# Reading an antibody interface with an anti-sigma factor antagonist

The target is an anti-sigma factor antagonist from Streptomyces, or possibly one domain of it. Its binding site is mostly helical, with leucines and threonines lying among acidic side chains and arginines.

The target sequence: MDAPGVPAEHALLILEAPFTDPPAHVLTVRGVIGIEDEEELTGAFARATASGDPVIIDLAALSHDDELLLGLLLTAQRACRLILVGPLPPLFVQRLDRTCTHDLFSVQPSLTRALADLTS

The starting antibody Fv: VH: QVQLVQSGAEVKKPGASVKVSCKASGYTFTDGVINWMRQAPGQGLEWMGWINTKTGVSTYADKFQGRVTFTLDTSISTAYMELSRLRSDDTAVYYCARVSFKKDDGEGGTAIWGQGTLVTVSS VL: DVVMTQSPLSLPVTLGQPASISCRSSQSFLHSYGDLFLHWYLQKPGQSPQLLIYLLSDRASGVPDRFSGSGSGTDFTLKISRVEAEDVGVYYCMQSFHDDPTFGQGTKLEIK

The two are predicted to dock like this:
Amino acid sequence: MDAPGVPAEHALLILEAPFTDPPAHVLTVRGVIGIEDEEELTGAFARATASGDPVIIDLAALSHDDELLLGLLLTAQRACRLILVGPLPPLFVQRLDRTCTHDLFSVQPSLTRALADLTS
Amino acid sequence: QVQLVQSGAEVKKPGASVKVSCKASGYTFTDGVINWMRQAPGQGLEWMGWINTKTGVSTYADKFQGRVTFTLDTSISTAYMELSRLRSDDTAVYYCARVSFKKDDGEGGTAIWGQGTLVTVSS
Amino acid sequence: DVVMTQSPLSLPVTLGQPASISCRSSQSFLHSYGDLFLHWYLQKPGQSPQLLIYLLSDRASGVPDRFSGSGSGTDFTLKISRVEAEDVGVYYCMQSFHDDPTFGQGTKLEIK
Repeated sequence: MDAPGVPAEHALLILEAPFTDPPAHVLTVRGVIGIEDEEELTGAFARATASGDPVIIDLAALSHDDELLLGLLLTAQRACRLILVGPLPPLFVQRLDRTCTHDLFSVQPSLTRALADLTS
Repeated sequence: QVQLVQSGAEVKKPGASVKVSCKASGYTFTDGVINWMRQAPGQGLEWMGWINTKTGVSTYADKFQGRVTFTLDTSISTAYMELSRLRSDDTAVYYCARVSFKKDDGEGGTAIWGQGTLVTVSS
Repeated sequence: DVVMTQSPLSLPVTLGQPASISCRSSQSFLHSYGDLFLHWYLQKPGQSPQLLIYLLSDRASGVPDRFSGSGSGTDFTLKISRVEAEDVGVYYCMQSFHDDPTFGQGTKLEIK
């Protein structure tokens, strides 16, 4: 039994940050996505894509994905300009390869590069 | 023109191995994944696995784990599939394929398949 | 592995008429976006397979708009609004959502 107030090392953490120059929404997804996280993750994606502004999804600290993440990314890609920040988790890369979706996404090595890509 | 050209038909005895080549042209070979499938005569399609041509990482279908190996020679833009300990029920046409769902030019996704390689396993 | 079951297995169609092919999965794609990982291929006589529909409903390059894909849960459908002679062949559904991708057994479309 964990002590109160000590988060699990692999717990999902989602950080949402709007930007204005350039206009963009940054969504940082860290840790492990489990089946219990569907509502939280879906809600975060819905908020990030609502305006139609570009969306940056920072996955560099994601340990393990779920099939939910790929589906949300595909939906976001159809709704707005989408840039991923890597490196992507090796198992997620395998999921992209298995599903033949690896070349649907633009991947940048950092948030700074992703923001720069929006202004080019 | 994007193409995948495979090696010619092979006849093998049970217990032998076969190595099928898949040479790519018309695109950057290391920017993708090569899938391998097979189709027994008169039957449907069966996925065997894939190899990431940039990293060399392979995933094999559970059915073939331990009997199949994917390799690359990037200097000649060629992928290889080797199947060992052949049995008569490995008789099939073997395909390599590259699938790209990229829509940069407003076109839909594509799938480029090799022409197929018939491997016949008989005593 | 997920078993994909197609019906019908043989589909004779009159030129110019609509056609519909069903594909059922042995497992529900229960998470909201699993249904997207269903694809359709056509293998014309003597040819390698070609992609028709990917990601549930997107048409591959060069595929005419008389082809459409839809579905959810365990039930998926490919529709051809007006069958033409070049549509003859074997149609396969394929899922890539679970571990190993799997194909349906095929539906042979013929002009009667």

Numbering runs sequentially along each chain and follows no antibody scheme. Every structure and outcome here is a computed prediction, and none has been measured. Each step alters the template, meaning the best design so far.

## The heavy-chain loops

How would you describe the change in predicted affinity from heavy-chain F101E? It falls sharply, and the template stays. In CDR-H3, heavy-chain Phe101 rests against target Cys100, Thr101 and Leu104, while its backbone hydrogen-bonds to target Asp103. The glutamate cannot be placed reliably, so its contacts are unknown. A negative charge probably suits neither the nonpolar patch nor the aspartate beside it.

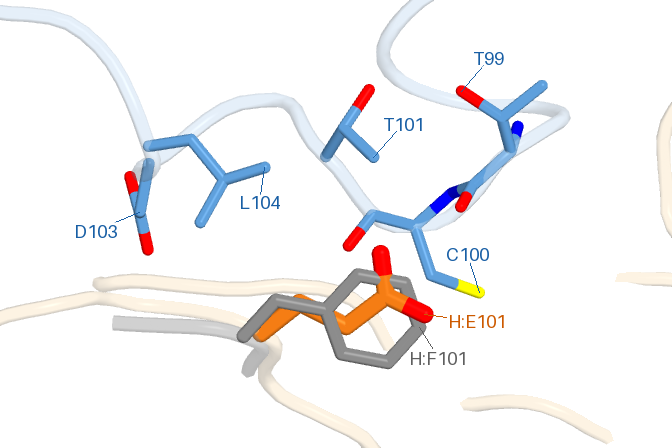
Heavy-chain F101E, with the old side chain in gray, the new in orange, and target Thr99, Cys100, Thr101, Asp103 and Leu104 in blue. Here and below, any dashes link polar atoms that lie close in one sampled model; the description keeps to bonds found in a majority of the models.

In which direction does predicted affinity move with heavy-chain W50Y? Upward, by a lot, and the mutation joins the template. The CDR-H2 tryptophan lies against target Gln94, Asp97 and Arg98. Tyrosine keeps the packing on the last two and hydrogen-bonds to the backbone of target Gln94. A smaller ring with a well-placed hydroxyl plausibly explains the gain, which comes even though light-chain Leu55 loses touch with target Leu74.

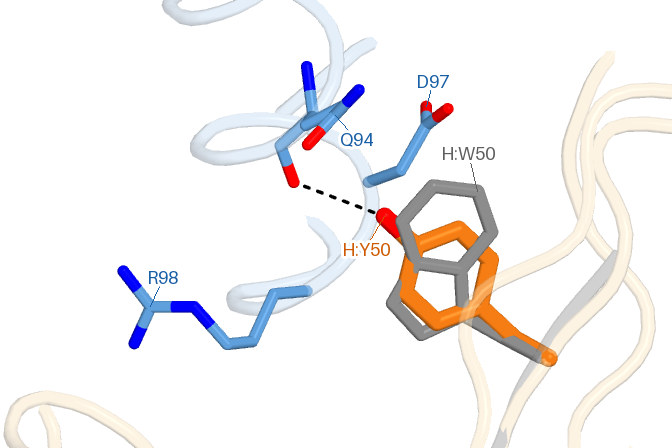
Heavy-chain W50Y beside target Gln94, Asp97 and Arg98.

If the binder carries heavy-chain N35L, is its binding expected to get stronger? Yes, it is, and the leucine is kept. Asparagine at this CDR-H1 position only grazes target Cys100, whereas leucine packs against it, probably a better match for a fairly nonpolar cysteine. Elsewhere, light-chain Leu55 gains a backbone hydrogen bond to target Arg78.

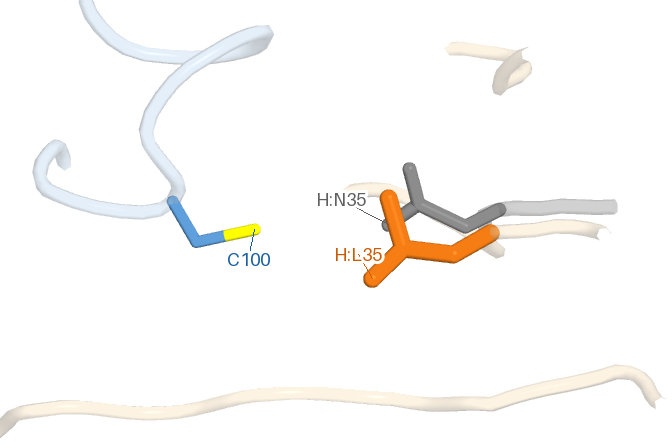
Heavy-chain N35L beside target Cys100.

## Loops from both chains

How do heavy-chain G32R and light-chain F37Q together look for binding? Promising: predicted binding improves, and both enter the template. In CDR-H1, glycine has no steady contact, while arginine reaches target Asp103 and forms a salt bridge. In CDR-L1, glutamine keeps phenylalanine's contacts with target Leu70 and Leu74 but gives up target Thr99, which light-chain Ser96 now touches. Heavy-chain Trp47 also meets target Arg98, and light-chain Leu36 meets target Thr75. This step alone cannot tell us which mutation helps.

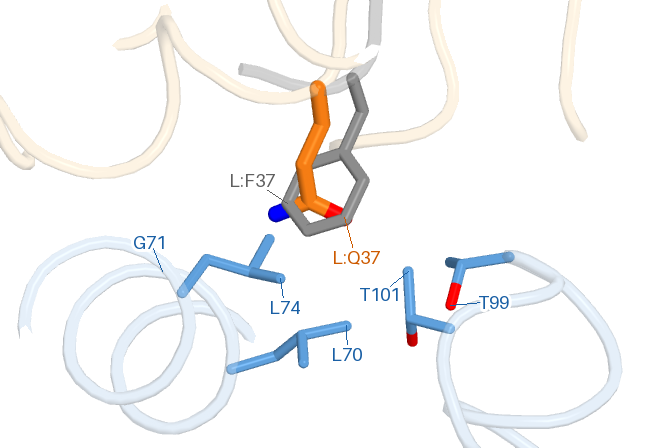
Light-chain F37Q among target Leu70, Gly71, Leu74, Thr99 and Thr101.

What happens to predicted affinity with the reversal, heavy-chain Y50W? It falls steeply, so tyrosine stays. Tryptophan still covers target Asp97 and Arg98, but the hydrogen bond to the target Gln94 backbone disappears. Heavy-chain Trp47 also leaves target Arg98, and light-chain His98 leaves target Glu67. The preference for tyrosine now holds in two different backgrounds.

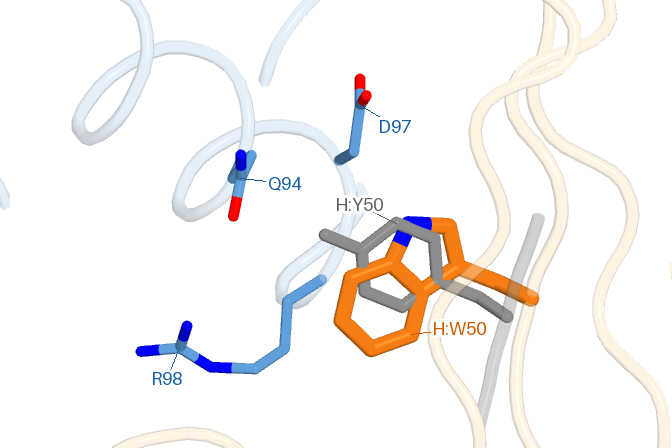
Heavy-chain Y50W with target Gln94, Asp97 and Arg98.

Which way does computed affinity move with heavy-chain R32G plus light-chain S96T? Nowhere much, and the template is unchanged. Glycine gives up the salt bridge to target Asp103 and merely brushes target His102. In CDR-L3, threonine touches target Thr99 just as serine does. The salt bridge may be worth little, although the two mutations could also offset each other.

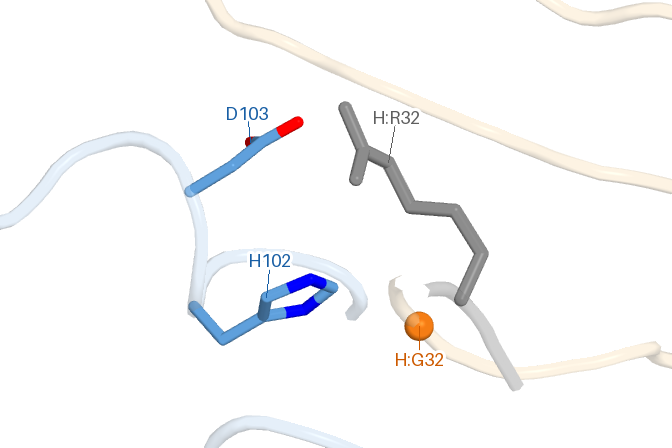
Heavy-chain R32G near target His102 and Asp103.

## Around target Asp103

Would heavy-chain F101K make predicted binding stronger? No, it weakens greatly, and phenylalanine is retained. Lysine still lies against target Cys100 and Leu104 and adds a hydrogen bond to the target Thr99 backbone, but it loses target Thr101. With both charges faring badly here, the likely reading is that this patch prefers a broad, uncharged side chain.

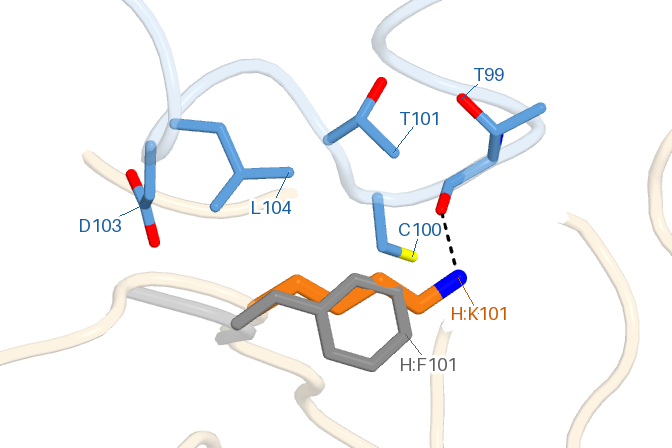
Heavy-chain F101K with target Thr99, Cys100, Thr101, Asp103 and Leu104.

How does heavy-chain R32L look for binding? Unremarkable, with predicted binding about the same, so the template keeps arginine. Leucine touches target Asp103 but cannot form the salt bridge, and light-chain His31 loses its hydrogen bond to target Glu38. The arginine's charge again seems dispensable. That points indirectly to light-chain F37Q as the useful half of the earlier pair, though it is never tested alone.

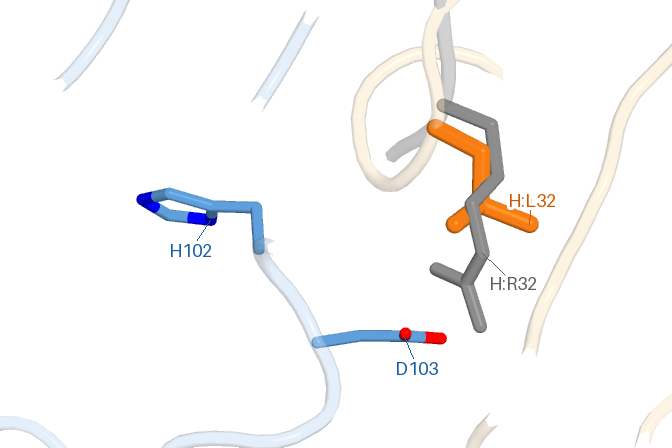
Heavy-chain R32L near target His102 and Asp103.

## Around target Arg78 and Arg98

How does predicted affinity change with light-chain S57I and P101Q? It falls, and neither is kept. In CDR-L2, isoleucine leans on target Arg78, which serine hardly reaches. In CDR-L3, glutamine trades proline's packing on target Arg98 for a hydrogen bond to that residue's backbone, and light-chain Asp99 gains a salt bridge to the same arginine. However, heavy-chain Trp47 and light-chain Leu36 and Gln37 each lose some packing. Those losses may outweigh the new bonds, but we cannot divide the blame between the mutations.

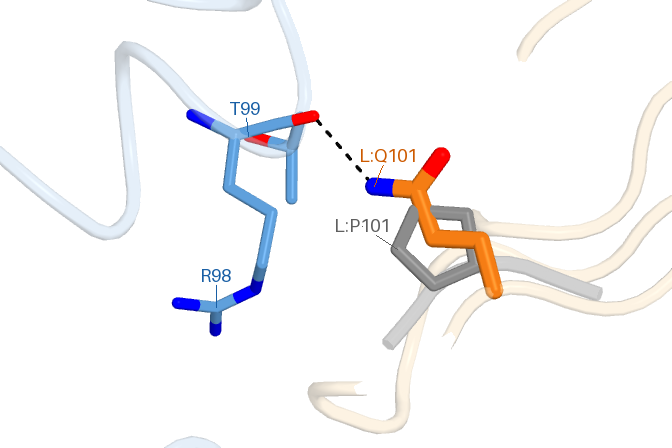
Light-chain P101Q beside target Arg98 and Thr99.

Where does light-chain L55Y take the modelled affinity? Far downward, so leucine remains. This CDR-L2 leucine touches target Leu74 and makes a backbone hydrogen bond to target Arg78. Tyrosine keeps the first contact and reaches target Leu104, but loses the bond. Heavy-chain Phe101 also parts from target Thr101, and light-chain Ser96 from target Thr99, suggesting that the larger ring shifts the surrounding interface.

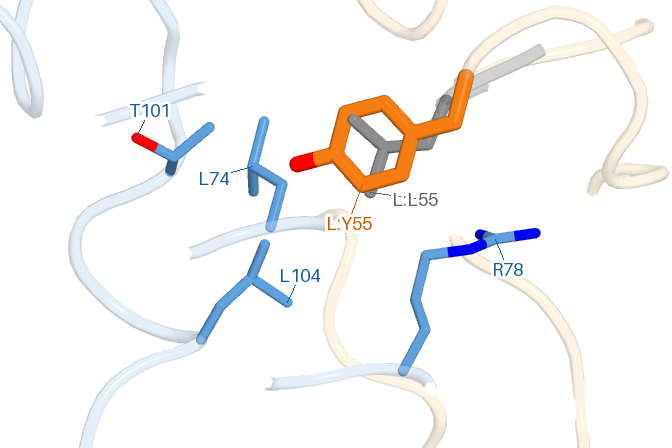
Light-chain L55Y among target Leu74, Arg78, Thr101 and Leu104.

If the binder carries light-chain P101K, does predicted binding strengthen? No, it weakens severely, and proline stays. Lysine keeps the packing on target Arg98 and bonds to its backbone, and the salt bridge from light-chain Asp99 appears again. Yet heavy-chain Trp47, Phe101 and Lys102 lose their packing on target Arg98, Thr101 and Asp103, respectively. Both replacements tried here are long and flexible, so proline's compact, rigid ring may help seat the two chains on the target.

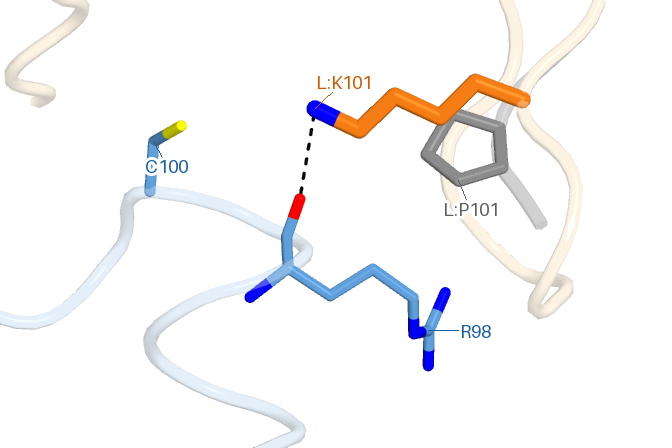
Light-chain P101K with target Arg98 and Cys100.

## CDR-L1 and the loops around the site

What is the outlook for binding with heavy-chain Y50W and light-chain Q37F together? Very poor: predicted binding deteriorates markedly, and the template stands. Tryptophan again forfeits the bond to the target Gln94 backbone. Phenylalanine regains target Thr99, while light-chain Leu36 loses target Thr75. New hydrogen bonds from heavy-chain Thr59 and light-chain Ser96 do not rescue the design. Since heavy-chain Y50W is very costly alone, we learn little about the phenylalanine's share.

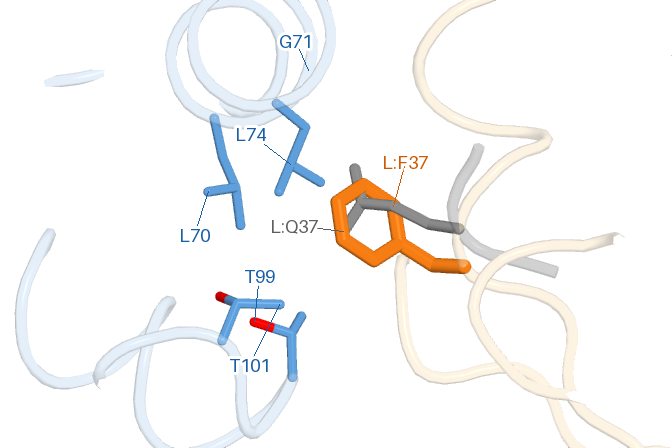
Light-chain Q37F among target Leu70, Gly71, Leu74, Thr99 and Thr101.

What change in predicted affinity follows from light-chain Q37Y? It falls, and glutamine is retained. Tyrosine keeps target Leu70 and Leu74, adds target Thr99, and hydrogen-bonds to the target Gly71 backbone. Elsewhere, heavy-chain Trp47 loses target Arg98, light-chain His31 loses its bond to target Glu38, and light-chain Leu36 loses target Thr75. A ring here seems to gain its own contacts at the expense of others.

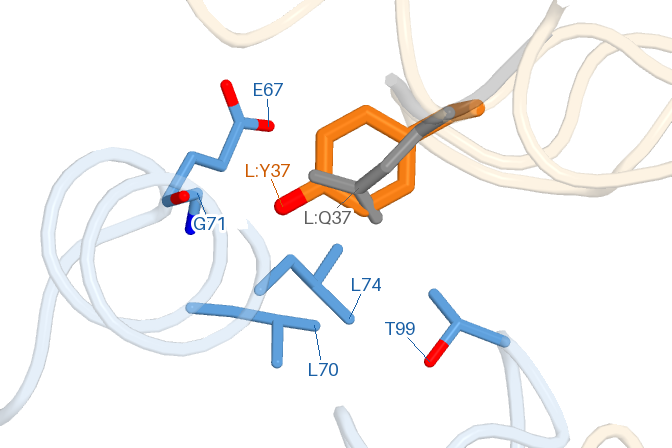
Light-chain Q37Y with target Glu67, Leu70, Gly71, Leu74 and Thr99.

In which direction does expected affinity move with light-chain L36V and D100S? Downward, so neither is adopted. The CDR-L1 leucine spans target Leu74, Thr75 and Arg78, while the shorter valine holds no lasting contact. Light-chain Asp35 gains a salt bridge to target Arg78, and light-chain Tyr33 loses target Gly71. Neither aspartate nor serine at light-chain position 100 steadily touches the target. Lost leucine packing is thus the likelier cause, though an indirect effect in CDR-L3 remains possible.

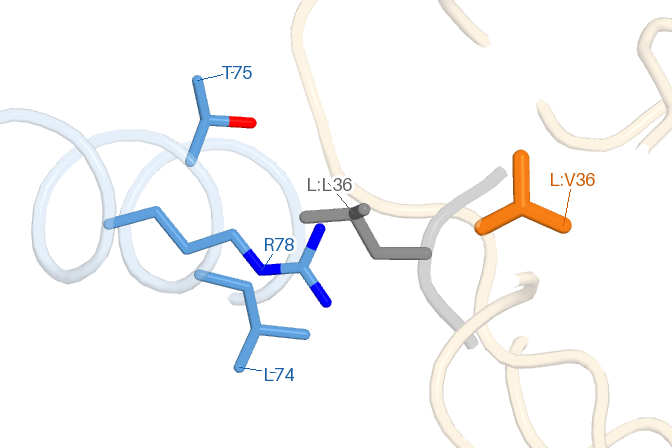
Light-chain L36V beside target Leu74, Thr75 and Arg78.

## The whole interface

The best design is the template from the fourth step, carrying heavy-chain G32R, N35L and W50Y with light-chain F37Q. Its predicted binding is far better than that of the starting antibody, and its interface is modelled with confidence.

Its sequence: VH: QVQLVQSGAEVKKPGASVKVSCKASGYTFTDRVILWMRQAPGQGLEWMGYINTKTGVSTYADKFQGRVTFTLDTSISTAYMELSRLRSDDTAVYYCARVSFKKDDGEGGTAIWGQGTLVTVSS VL: DVVMTQSPLSLPVTLGQPASISCRSSQSFLHSYGDLQLHWYLQKPGQSPQLLIYLLSDRASGVPDRFSGSGSGTDFTLKISRVEAEDVGVYYCMQSFHDDPTFGQGTKLEIK

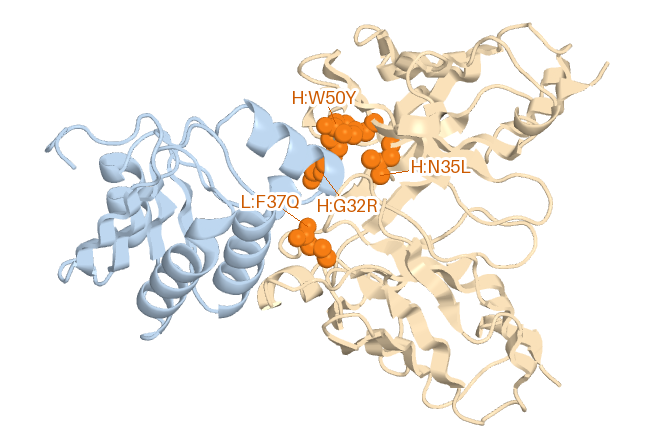
The final complex, with the target in pale blue, the binder in pale orange, and side chains that differ from the start as orange spheres.

So what does this target want from a binder? On the heavy chain, the predictions favor tyrosine at 50, where it bonds to the target Gln94 backbone, and nonpolar packing around target Cys100 from leucine at 35 and phenylalanine at 101. Heavy-chain position 32 appears tolerant, with leucine doing about as well as arginine.

On the light chain, they favor leucines at 36 and 55 against target Leu74 and Arg78, although the evidence for 36 comes from a paired mutation. They also favor glutamine over tyrosine at light-chain position 37, and proline at light-chain position 101 beside target Arg98.

They argue against a charge at heavy-chain position 101, tryptophan at heavy-chain position 50, a bulky ring at light-chain position 55, and long polar side chains at light-chain position 101. Several designs gain a hydrogen bond or salt bridge while predicted binding weakens, so weigh each new contact against the packing lost elsewhere.